# Minibinder variants against a carboxymuconolactone decarboxylase-like protein

A leucine projecting from a target helix, with a binder helix laid across it, marked this site on a carboxymuconolactone decarboxylase-like domain-containing protein from Eumetazoa. The binder was a 63-residue, three-helix miniprotein. All structures and binding effects described here were computed, and none was measured.

Target sequence: MKNPTYHINVFLQAGFLPNVLRCLSHRPDELRAFLNYYDILMLKENNLSKAEKEMIVVATSAANNCMYCVVSHGALTRIYSKNPLLGDQVAINWKAADLTKRERAILEFATKIGRSETIEDNDYAALEEQGLGQEDAWDIGAIAAFFALSNRMAHMIDMRPNNEFFNMGRLPKENK

Starting binder: SRRIKSKEDVIDYIIELVLQGESLTYALFLAFRLAREQGVDISEGKYPEESVKKLERVLERLR

Computed backbone of the complex, before any changes:
């Protein structure tokens, strides 16, 4: 079985241990399943960009008050979008964030899933207007649903974000 | 019998377990459990860079 890649790569490249690895390690089979599904949803190439996938996580996790997921995936949103402002905007109020029409349609759909609201034909139509078909809607919904699981587990055990995530992907400005 | 006194020892144990054929997540489980039992804080800060690079090289060879 292939080892999970994203979370291990953060450890190997940045040298800090993401707290999800430490906190969930007491159930290694569950952790492996969690990390493998994460890799499938977040890292496999599909019609959603990496930044779009991370925005789904930030918006839905903010609605669930998951500090770990908002901070860690806020960092990834900043990195993948190459926009140091975007993570905070999406976390605080995605409807007011500097988003394209496509990104807004994605987050509207994702947050309805995160709230367990009824999905109707008009919701799919809004995605189709942005070039996103039923397979893309599946991907959006699966990410939102997976992180609802992740949000609840992190909340239950008070999983705190590593300090390193708060600073990742921000453009440092030299002080004068 | 394994002694864990530091984050470096944690990484060395993970490497040993992976080389013995354990999955990485099971190696994490065993190493972190032993570290906690022996009073080593695994929760904060960075792991020693040389240890992490050693683990990275081991994992690359096993791909």
């Amino acid at each position: 079985m292939k080892n999970p890649t994203y979370h291990i790569n953060v450890f190997l490249q940045a040298g800090f241990l993401p707290n999800v690895l430490r906190c969930l390690s007491h159930r290694p089979d569950e952790l492996r399943a969690f990390l493998n599904y994460y890799d499938i949803l977040m890292l496999k190439e599909n019609n959603l960009s990496k930044a779009e996938k991370e925005m789904i996580v930030v918006a839905t996790s903010a609605a669930n008050n998951c500090m770990y997921c908002v901070v860690s995936h806020g960092a990834l949103t900043r990195i993948y979008s190459k926009n140091p402002l975007l993570g905070d905007q999406v976390a605080i109020n995605w409807k007011a964030a500097d988003l394209t029409k496509r990104e807004r349609a994605i987050l509207e759909f994702a947050t309805k899933i995160g709230r367990s609201e009824t999905i109707e034909d008009n919701d799919y139509a809004a995605l189709e207007e942005q070039g996103l078909g039923q397979e893309d809607a599946w991907d959006i919904g699966a990410i939102a649903a997976f992180f609802a699981l992740s949000n609840r587990m992190a909340h239950m055990i008070d999983m705190r974000p590593n300090n390193e995530f708060f600073n990742m992907g921000r453009l440092p400005k030299e002080n004068k | 019998s394994r002694r864990i006194k530091s984050k470096e020892d944690v990484i060395d144990y993970i490497i040993e377990l992976v080389l013995q054929g354990e999955s990485l997540t099971y190696a994490l489980f065993l190493a972190f459990r032993l570290a906690r039992e022996q009073g080593v804080d695994i929760s904060e800060g960075k792991y020693p860079e040389e240890s992490v690079k050693k683990l990275e090289r081991v994992l690359e060879r096993l791909r």

That leucine, target L12, initially met V52, L55, E56 and L59 of binder helix 3. Helix 2 lay along the target surface around R22, S25 and P28, while the loop between these helices placed binder Y47 against target F11 and L17. Each variant was built on, and compared with, the current lead, at first the starting design.

## Variant 1: Y26->R and Y47->I

Y26->R with Y47->I ranked worse than the start. Binder Y26, in helix 2, had rested on target P28, while Y47 had covered target F11 and L17 and shared a backbone hydrogen bond with G15. The variant could not be placed reliably, and either lost ring might have mattered.

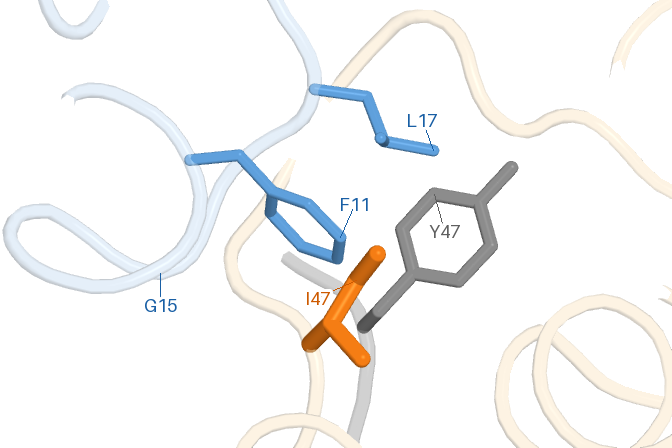
Y47->I is shown near target F11, G15 and L17, with the old side chain gray, the new one orange and target residues blue. Only one of the repeated predictions is pictured each time, with dashes for its possible hydrogen bonds; a bond that most other predictions lack is treated as absent in the text.

## Variant 2: Y47->L

With Y47->L alone, predicted binding was much weaker. No dependable complex emerged, but leucine is also hydrophobic, so the target's F11 and L17 patch may have preferred the breadth of an aromatic ring.

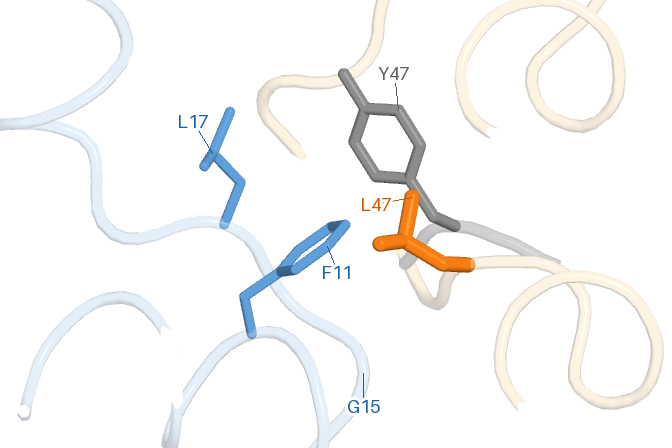
Y47->L appears beside target F11, G15 and L17.

## Variant 3: S23->Y and Y47->K

Combining S23->Y and Y47->K was expected to hurt. Binder S23, in the loop before helix 2, had only grazed target R32. The new arrangement was uncertain, although a charged lysine seemed a poor substitute for a ring lying on nonpolar target F11 and L17.

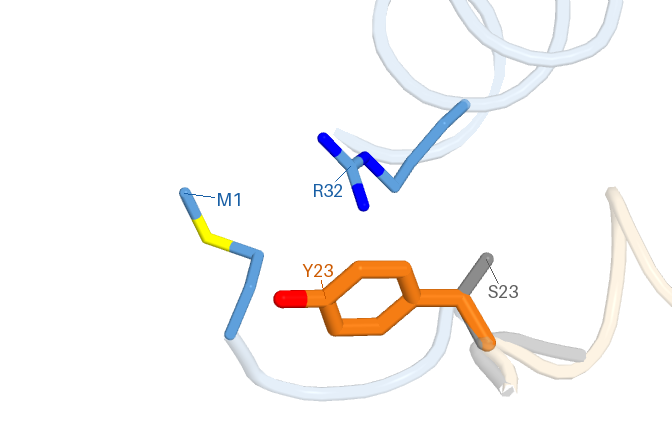
S23->Y is overlaid on the earlier pose near target M1 and R32.

## Variant 4: F29->L and Y47->I

The F29->L and Y47->I variant ranked far worse. Binder F29, in helix 2, had lain against target S25, H26 and P28, so the pair removed aromatic rings from two parts of the interface. No trustworthy pose resulted, and the two effects could not be separated.

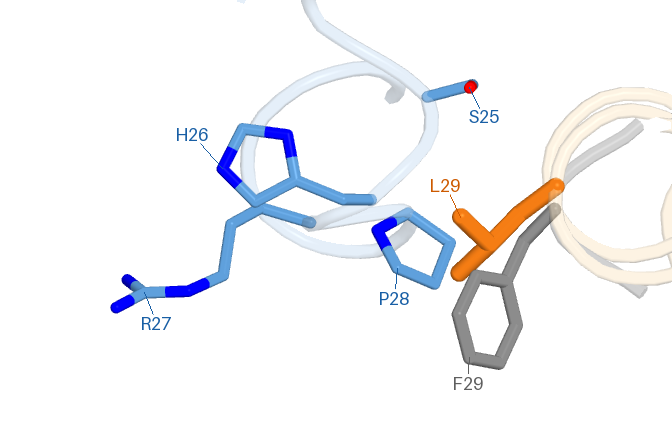
F29->L is superposed on the earlier pose beside target S25, H26, R27 and P28.

## Variant 5: F29->T and S43->Q

Predicted binding weakened with F29->T and S43->Q. Threonine shortened the side chain facing target S25, H26 and P28, while glutamine lengthened a loop residue that had leaned on target R22. The binder's placement was too uncertain to implicate either, and the start remained the current lead.

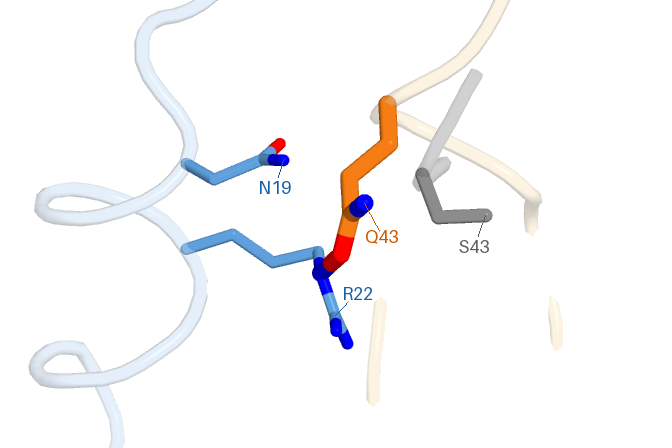
S43->Q is shown with target N19 and R22.

## Variant 6: R63->Q

R63->Q ranked better and was carried forward. The binder's terminal arginine had made no lasting contact, whereas glutamine settled against target M1. A shorter, neutral side chain may have been easier to accommodate beside the target's amino terminus.

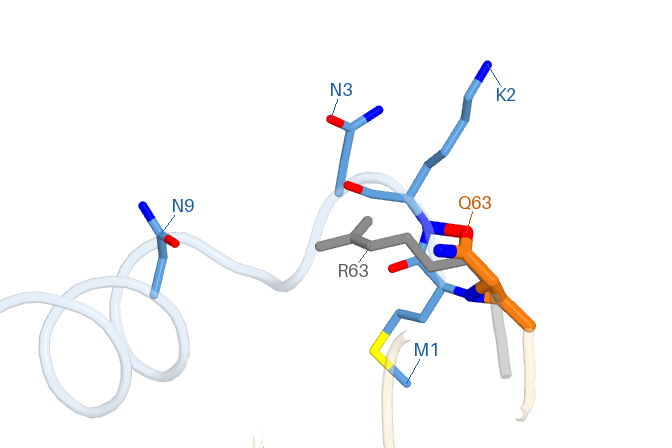
R63->Q appears near target M1, K2, N3 and N9.

## Variant 7: F29->S and Q63->D

F29->S together with Q63->D gave stronger predicted binding, and both entered the current lead. Binder S29 gave up the ring's contact with target H26, kept P28 and hydrogen-bonded to the backbone of S25. At the binder's tail, D63 traded target M1 for P4 and T5, forming a hydrogen bond with T5. Either short polar residue, or both, could have supplied the gain.

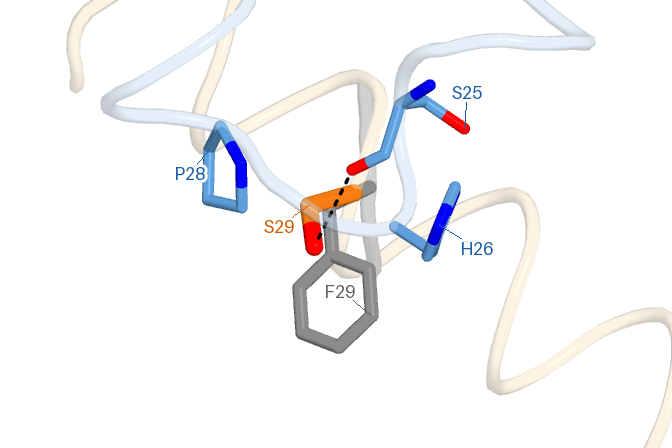
F29->S is shown against target S25, H26 and P28.

## Variant 8: E56->D and D63->N

E56->D with D63->N was expected to hurt substantially. In helix 3, the shorter D56 still reached target L12 but no longer Q13. Binder N63 lost the contacts with target P4 and T5, including the hydrogen bond, and the pose shifted. Together these losses may have loosened the end of the binder.

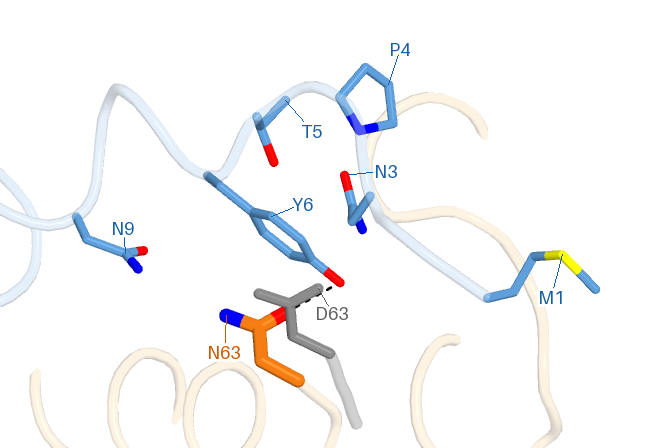
D63->N appears with target M1, N3, P4, T5, Y6 and N9.

## Variant 9: I42->V and E56->W

The pair I42->V and E56->W was expected to help, and this variant became the current lead. Binder W56 retained target L12 and Q13 and added N9, plausibly because its broad indole covered more of that helix. V42, in the loop, merely brushed target R22, but the backbone hydrogen bond to R22 passed from binder position 42 to S43. Neither mutation was tested alone.

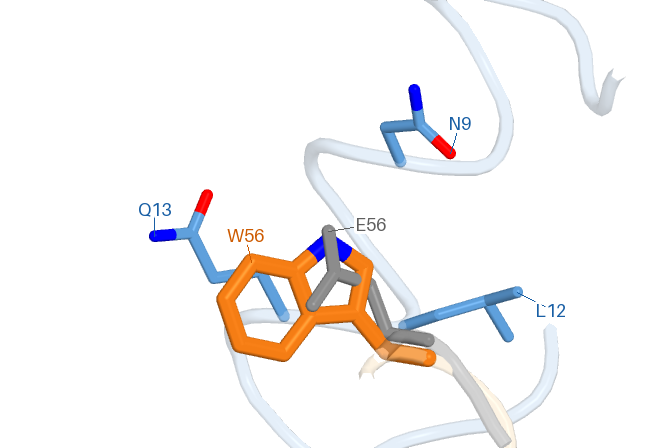
E56->W is shown beside target N9, L12 and Q13.

## Variant 10: W56->Q and L59->Y

Predicted binding was far weaker after W56->Q and L59->Y. Binder W56 had spanned target N9, L12 and Q13, while L59, a turn further along, had scarcely reached L12. With no reliable structure, lost indole packing and crowding by tyrosine both remained possible causes.

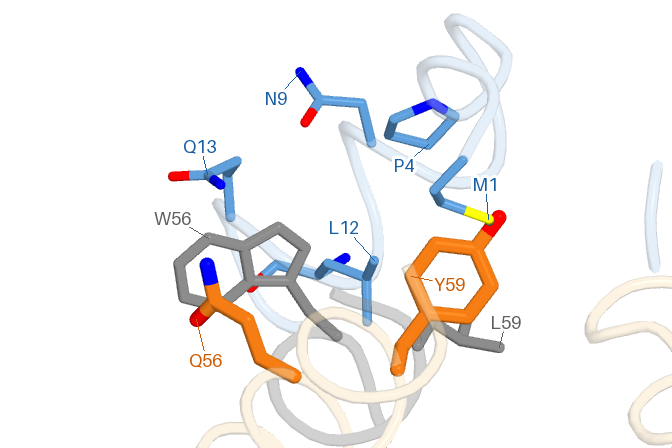
W56->Q and L59->Y appear with target M1, P4, N9, L12 and Q13.

## Variant 11: E49->D and D63->S

E49->D plus D63->S ranked far worse. Binder E49, early in helix 3, had rested against target G15, and D63 by now only skimmed target N3. Neither replacement held a steady contact. Because aspartate preserves the charge, reach may have been what position 49 lost, though the tail mutation could also have contributed.

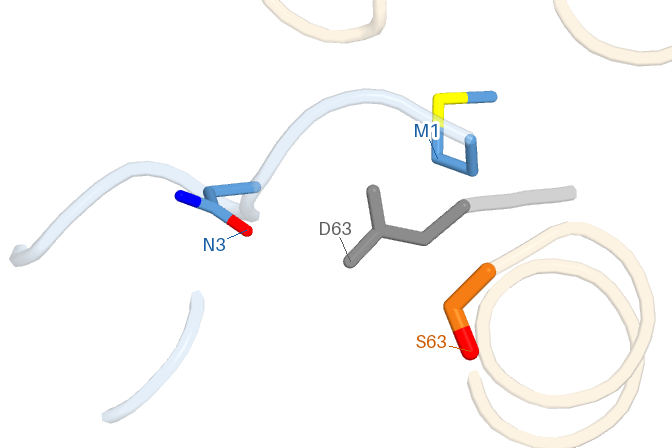
D63->S is shown near target M1 and N3.

## Variant 12: T25->K and E49->S

Introducing T25->K and E49->S greatly weakened predicted binding. Binder T25, in helix 2, had nestled among target P28, L31 and R32, where a long, positive lysine might be crowded and repelled by the arginine. Serine might also have fallen short of target G15. The modelled complex was too uncertain to confirm either idea.

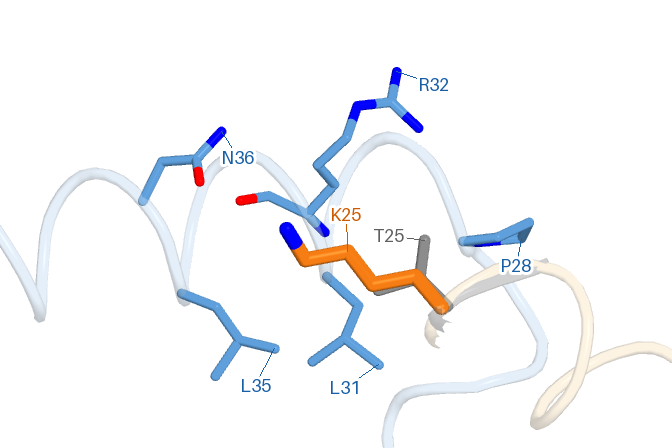
T25->K is overlaid on the earlier pose among target P28, L31, R32, L35 and N36.

## Variant 13: L28->K and D63->Q

With L28->K and D63->Q, the design ranked much worse, and it had no well-defined pose. Binder L28 had made a hydrophobic contact from helix 2 to target L21, whereas D63 had only a glancing one with target N3. Placing a charge against leucine seemed the likelier cost, but it was not isolated.

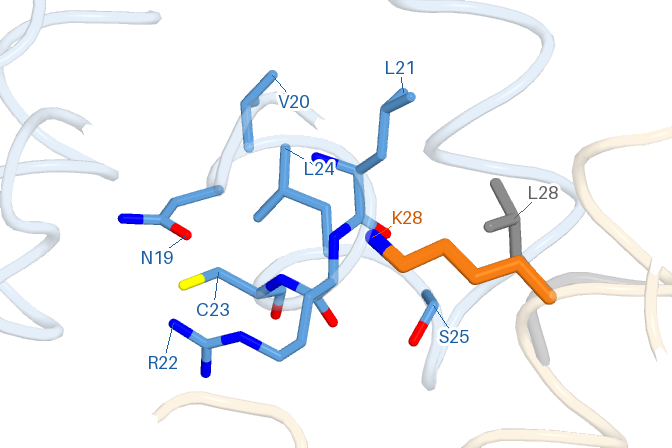
L28->K is superposed on the earlier pose beside target residues N19 through S25.

## Variant 14: V18->E and Y47->W

V18->E with Y47->W left predicted binding essentially unchanged, and the pair was not kept. Binder V18, in helix 1, had no regular partner, and glutamate only just reached target K2. W47 lay on target L17 as tyrosine had, consistent with tolerance for another aromatic ring. Binder K53 also gained a contact with target Q13.

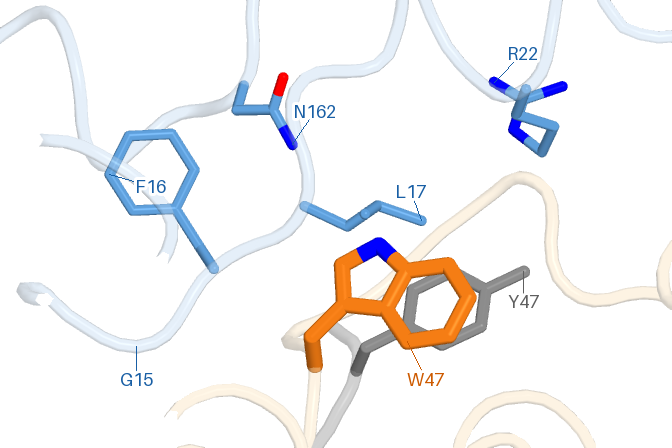
Y47->W appears with target G15, F16, L17, R22 and N162.

## Variant 15: S23->W and E49->L

S23->W and E49->L together were expected to hurt. Binder S23 had hardly met target M1, whereas tryptophan reached K2, N3 and R32. L49 maintained the contact with target G15, and binder Y26 gained a hydrogen bond to target D29. These added contacts did not explain the decline.

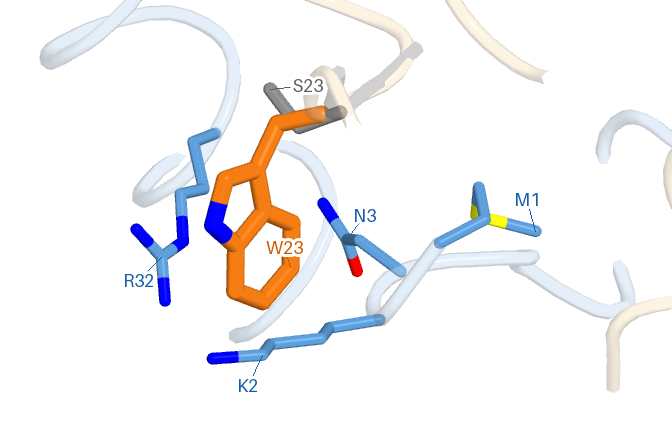
S23->W is shown among target M1, K2, N3 and R32.

## Variant 16: Y47->L

Y47->L, now made in the current lead, ranked worse. Leucine kept target L17 and added R22. The backbone hydrogen bond to R22 moved from binder S43 to G45, and binder K46 formed a salt bridge with target E164. The loop's new contacts apparently did not make up for the missing ring.

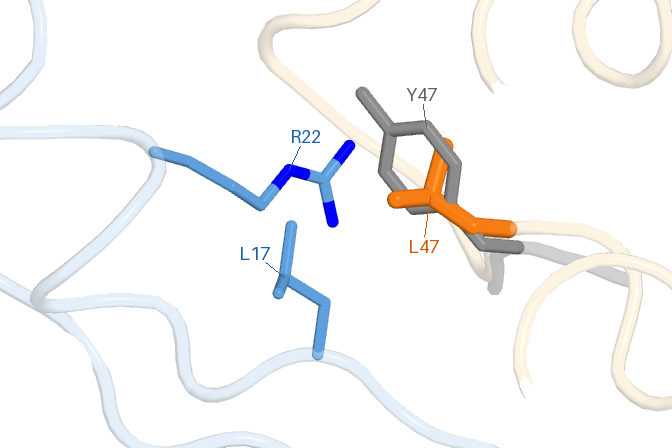
Y47->L appears beside target L17 and R22.

## Variant 17: Y26->L and F32->S

Y26->L combined with F32->S made predicted binding much weaker. Within helix 2, Y26 had been at the fringe of target P28, while F32 had pressed against target L17 and R22. No convincing pose was obtained, but serine could hardly have filled the space left by phenylalanine, a plausible source of the loss.

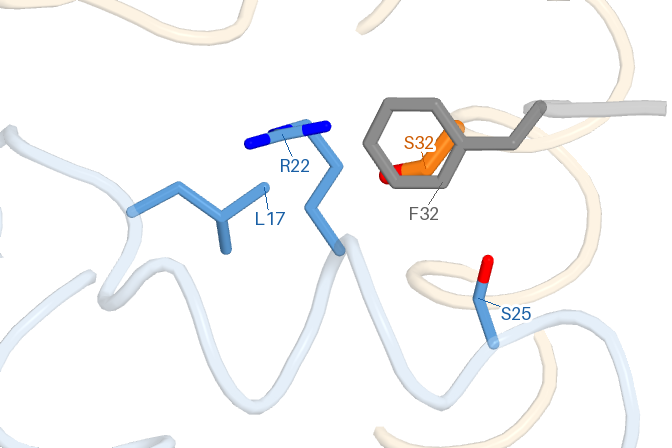
F32->S is shown with target L17, R22 and S25.

## Variant 18: I11->M and S23->V

The I11->M and S23->V variant ranked far worse. In binder helix 1, methionine replaced a faint contact with target L17 by packing against target F11. Binder position 23 went from grazing target M1 to resting on R32, and binder Y26 met target D29. Nothing in these contacts accounted for so large a drop.

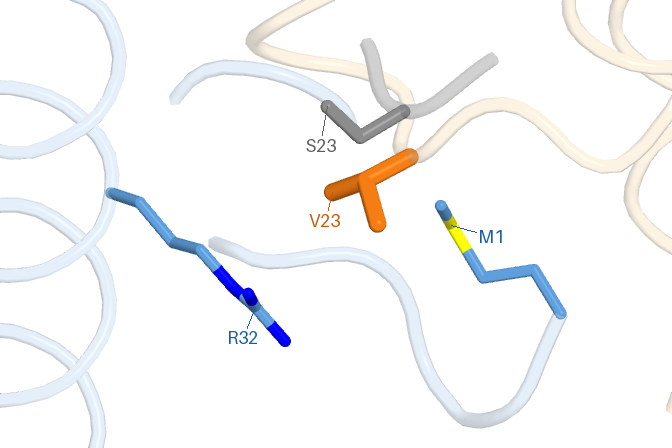
S23->V appears near target M1 and R32.

## Variant 19: Y26->F and E49->Y

Y26->F with E49->Y was expected to hurt considerably. Binder F26 lost tyrosine's slight contact with target P28. Y49 touched target G15 less than glutamate had, and binder K53 lost its own contact with that glycine. A bulky ring may have kept helix 3 from approaching the target loop, although the hydroxyl removed at position 26 could also have mattered.

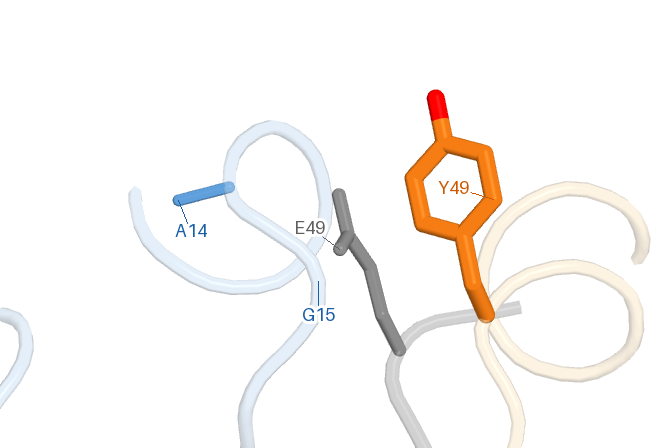
E49->Y is shown beside target A14 and G15.

## The design carrying F29->S, I42->V, E56->W and R63->D

Variant 9 was the best overall. It ranked far better than the start, and its interface was predicted with confidence.

Final binder: SRRIKSKEDVIDYIIELVLQGESLTYALSLAFRLAREQGVDVSEGKYPEESVKKLWRVLERLD

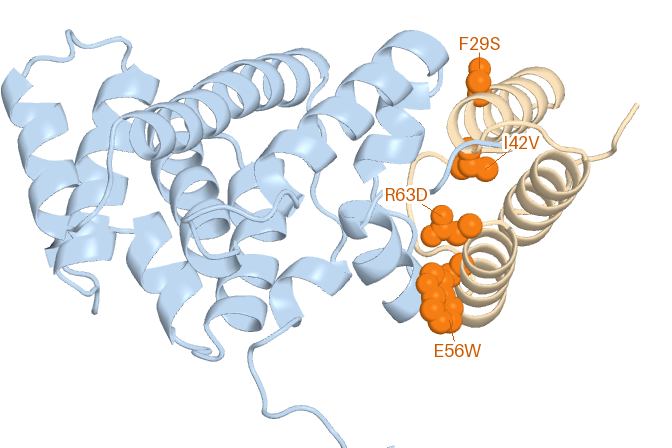
The final complex is shown with the target pale blue, the binder pale orange and side chains that differ from the start as orange spheres.

The predictions favored a hydrophobic centre, with binder L28 on target L21, F32 on target L17 and R22, and an aromatic residue at binder position 47 over L17. The evidence was most direct at 47, where leucine alone ranked worse in both backgrounds; tryptophan was tolerated in a paired change. On helix 3, the preferred design set V52 against target L12, G15 and F16, a broad W56 across target N9, L12 and Q13, and the long E49 and K53 side chains beside target G15.

Around that centre, the favored residues were small and polar: binder T25 among target P28, L31 and R32, S29 bonded to the backbone of target S25, and S43 bonded through its backbone to target R22. Aspartate was retained at the binder's tail, though its final contact was marginal.

The predictions disfavored variants with lysine at binder position 25 or 28, a lost ring at 32, 47 or 56, or a replacement for E49. Most of these changes came in pairs, so their individual roles remained inferences. Variants with larger residues at binder position 23 also ranked worse, even when they added contacts, so touching more of the target did not by itself strengthen predicted binding.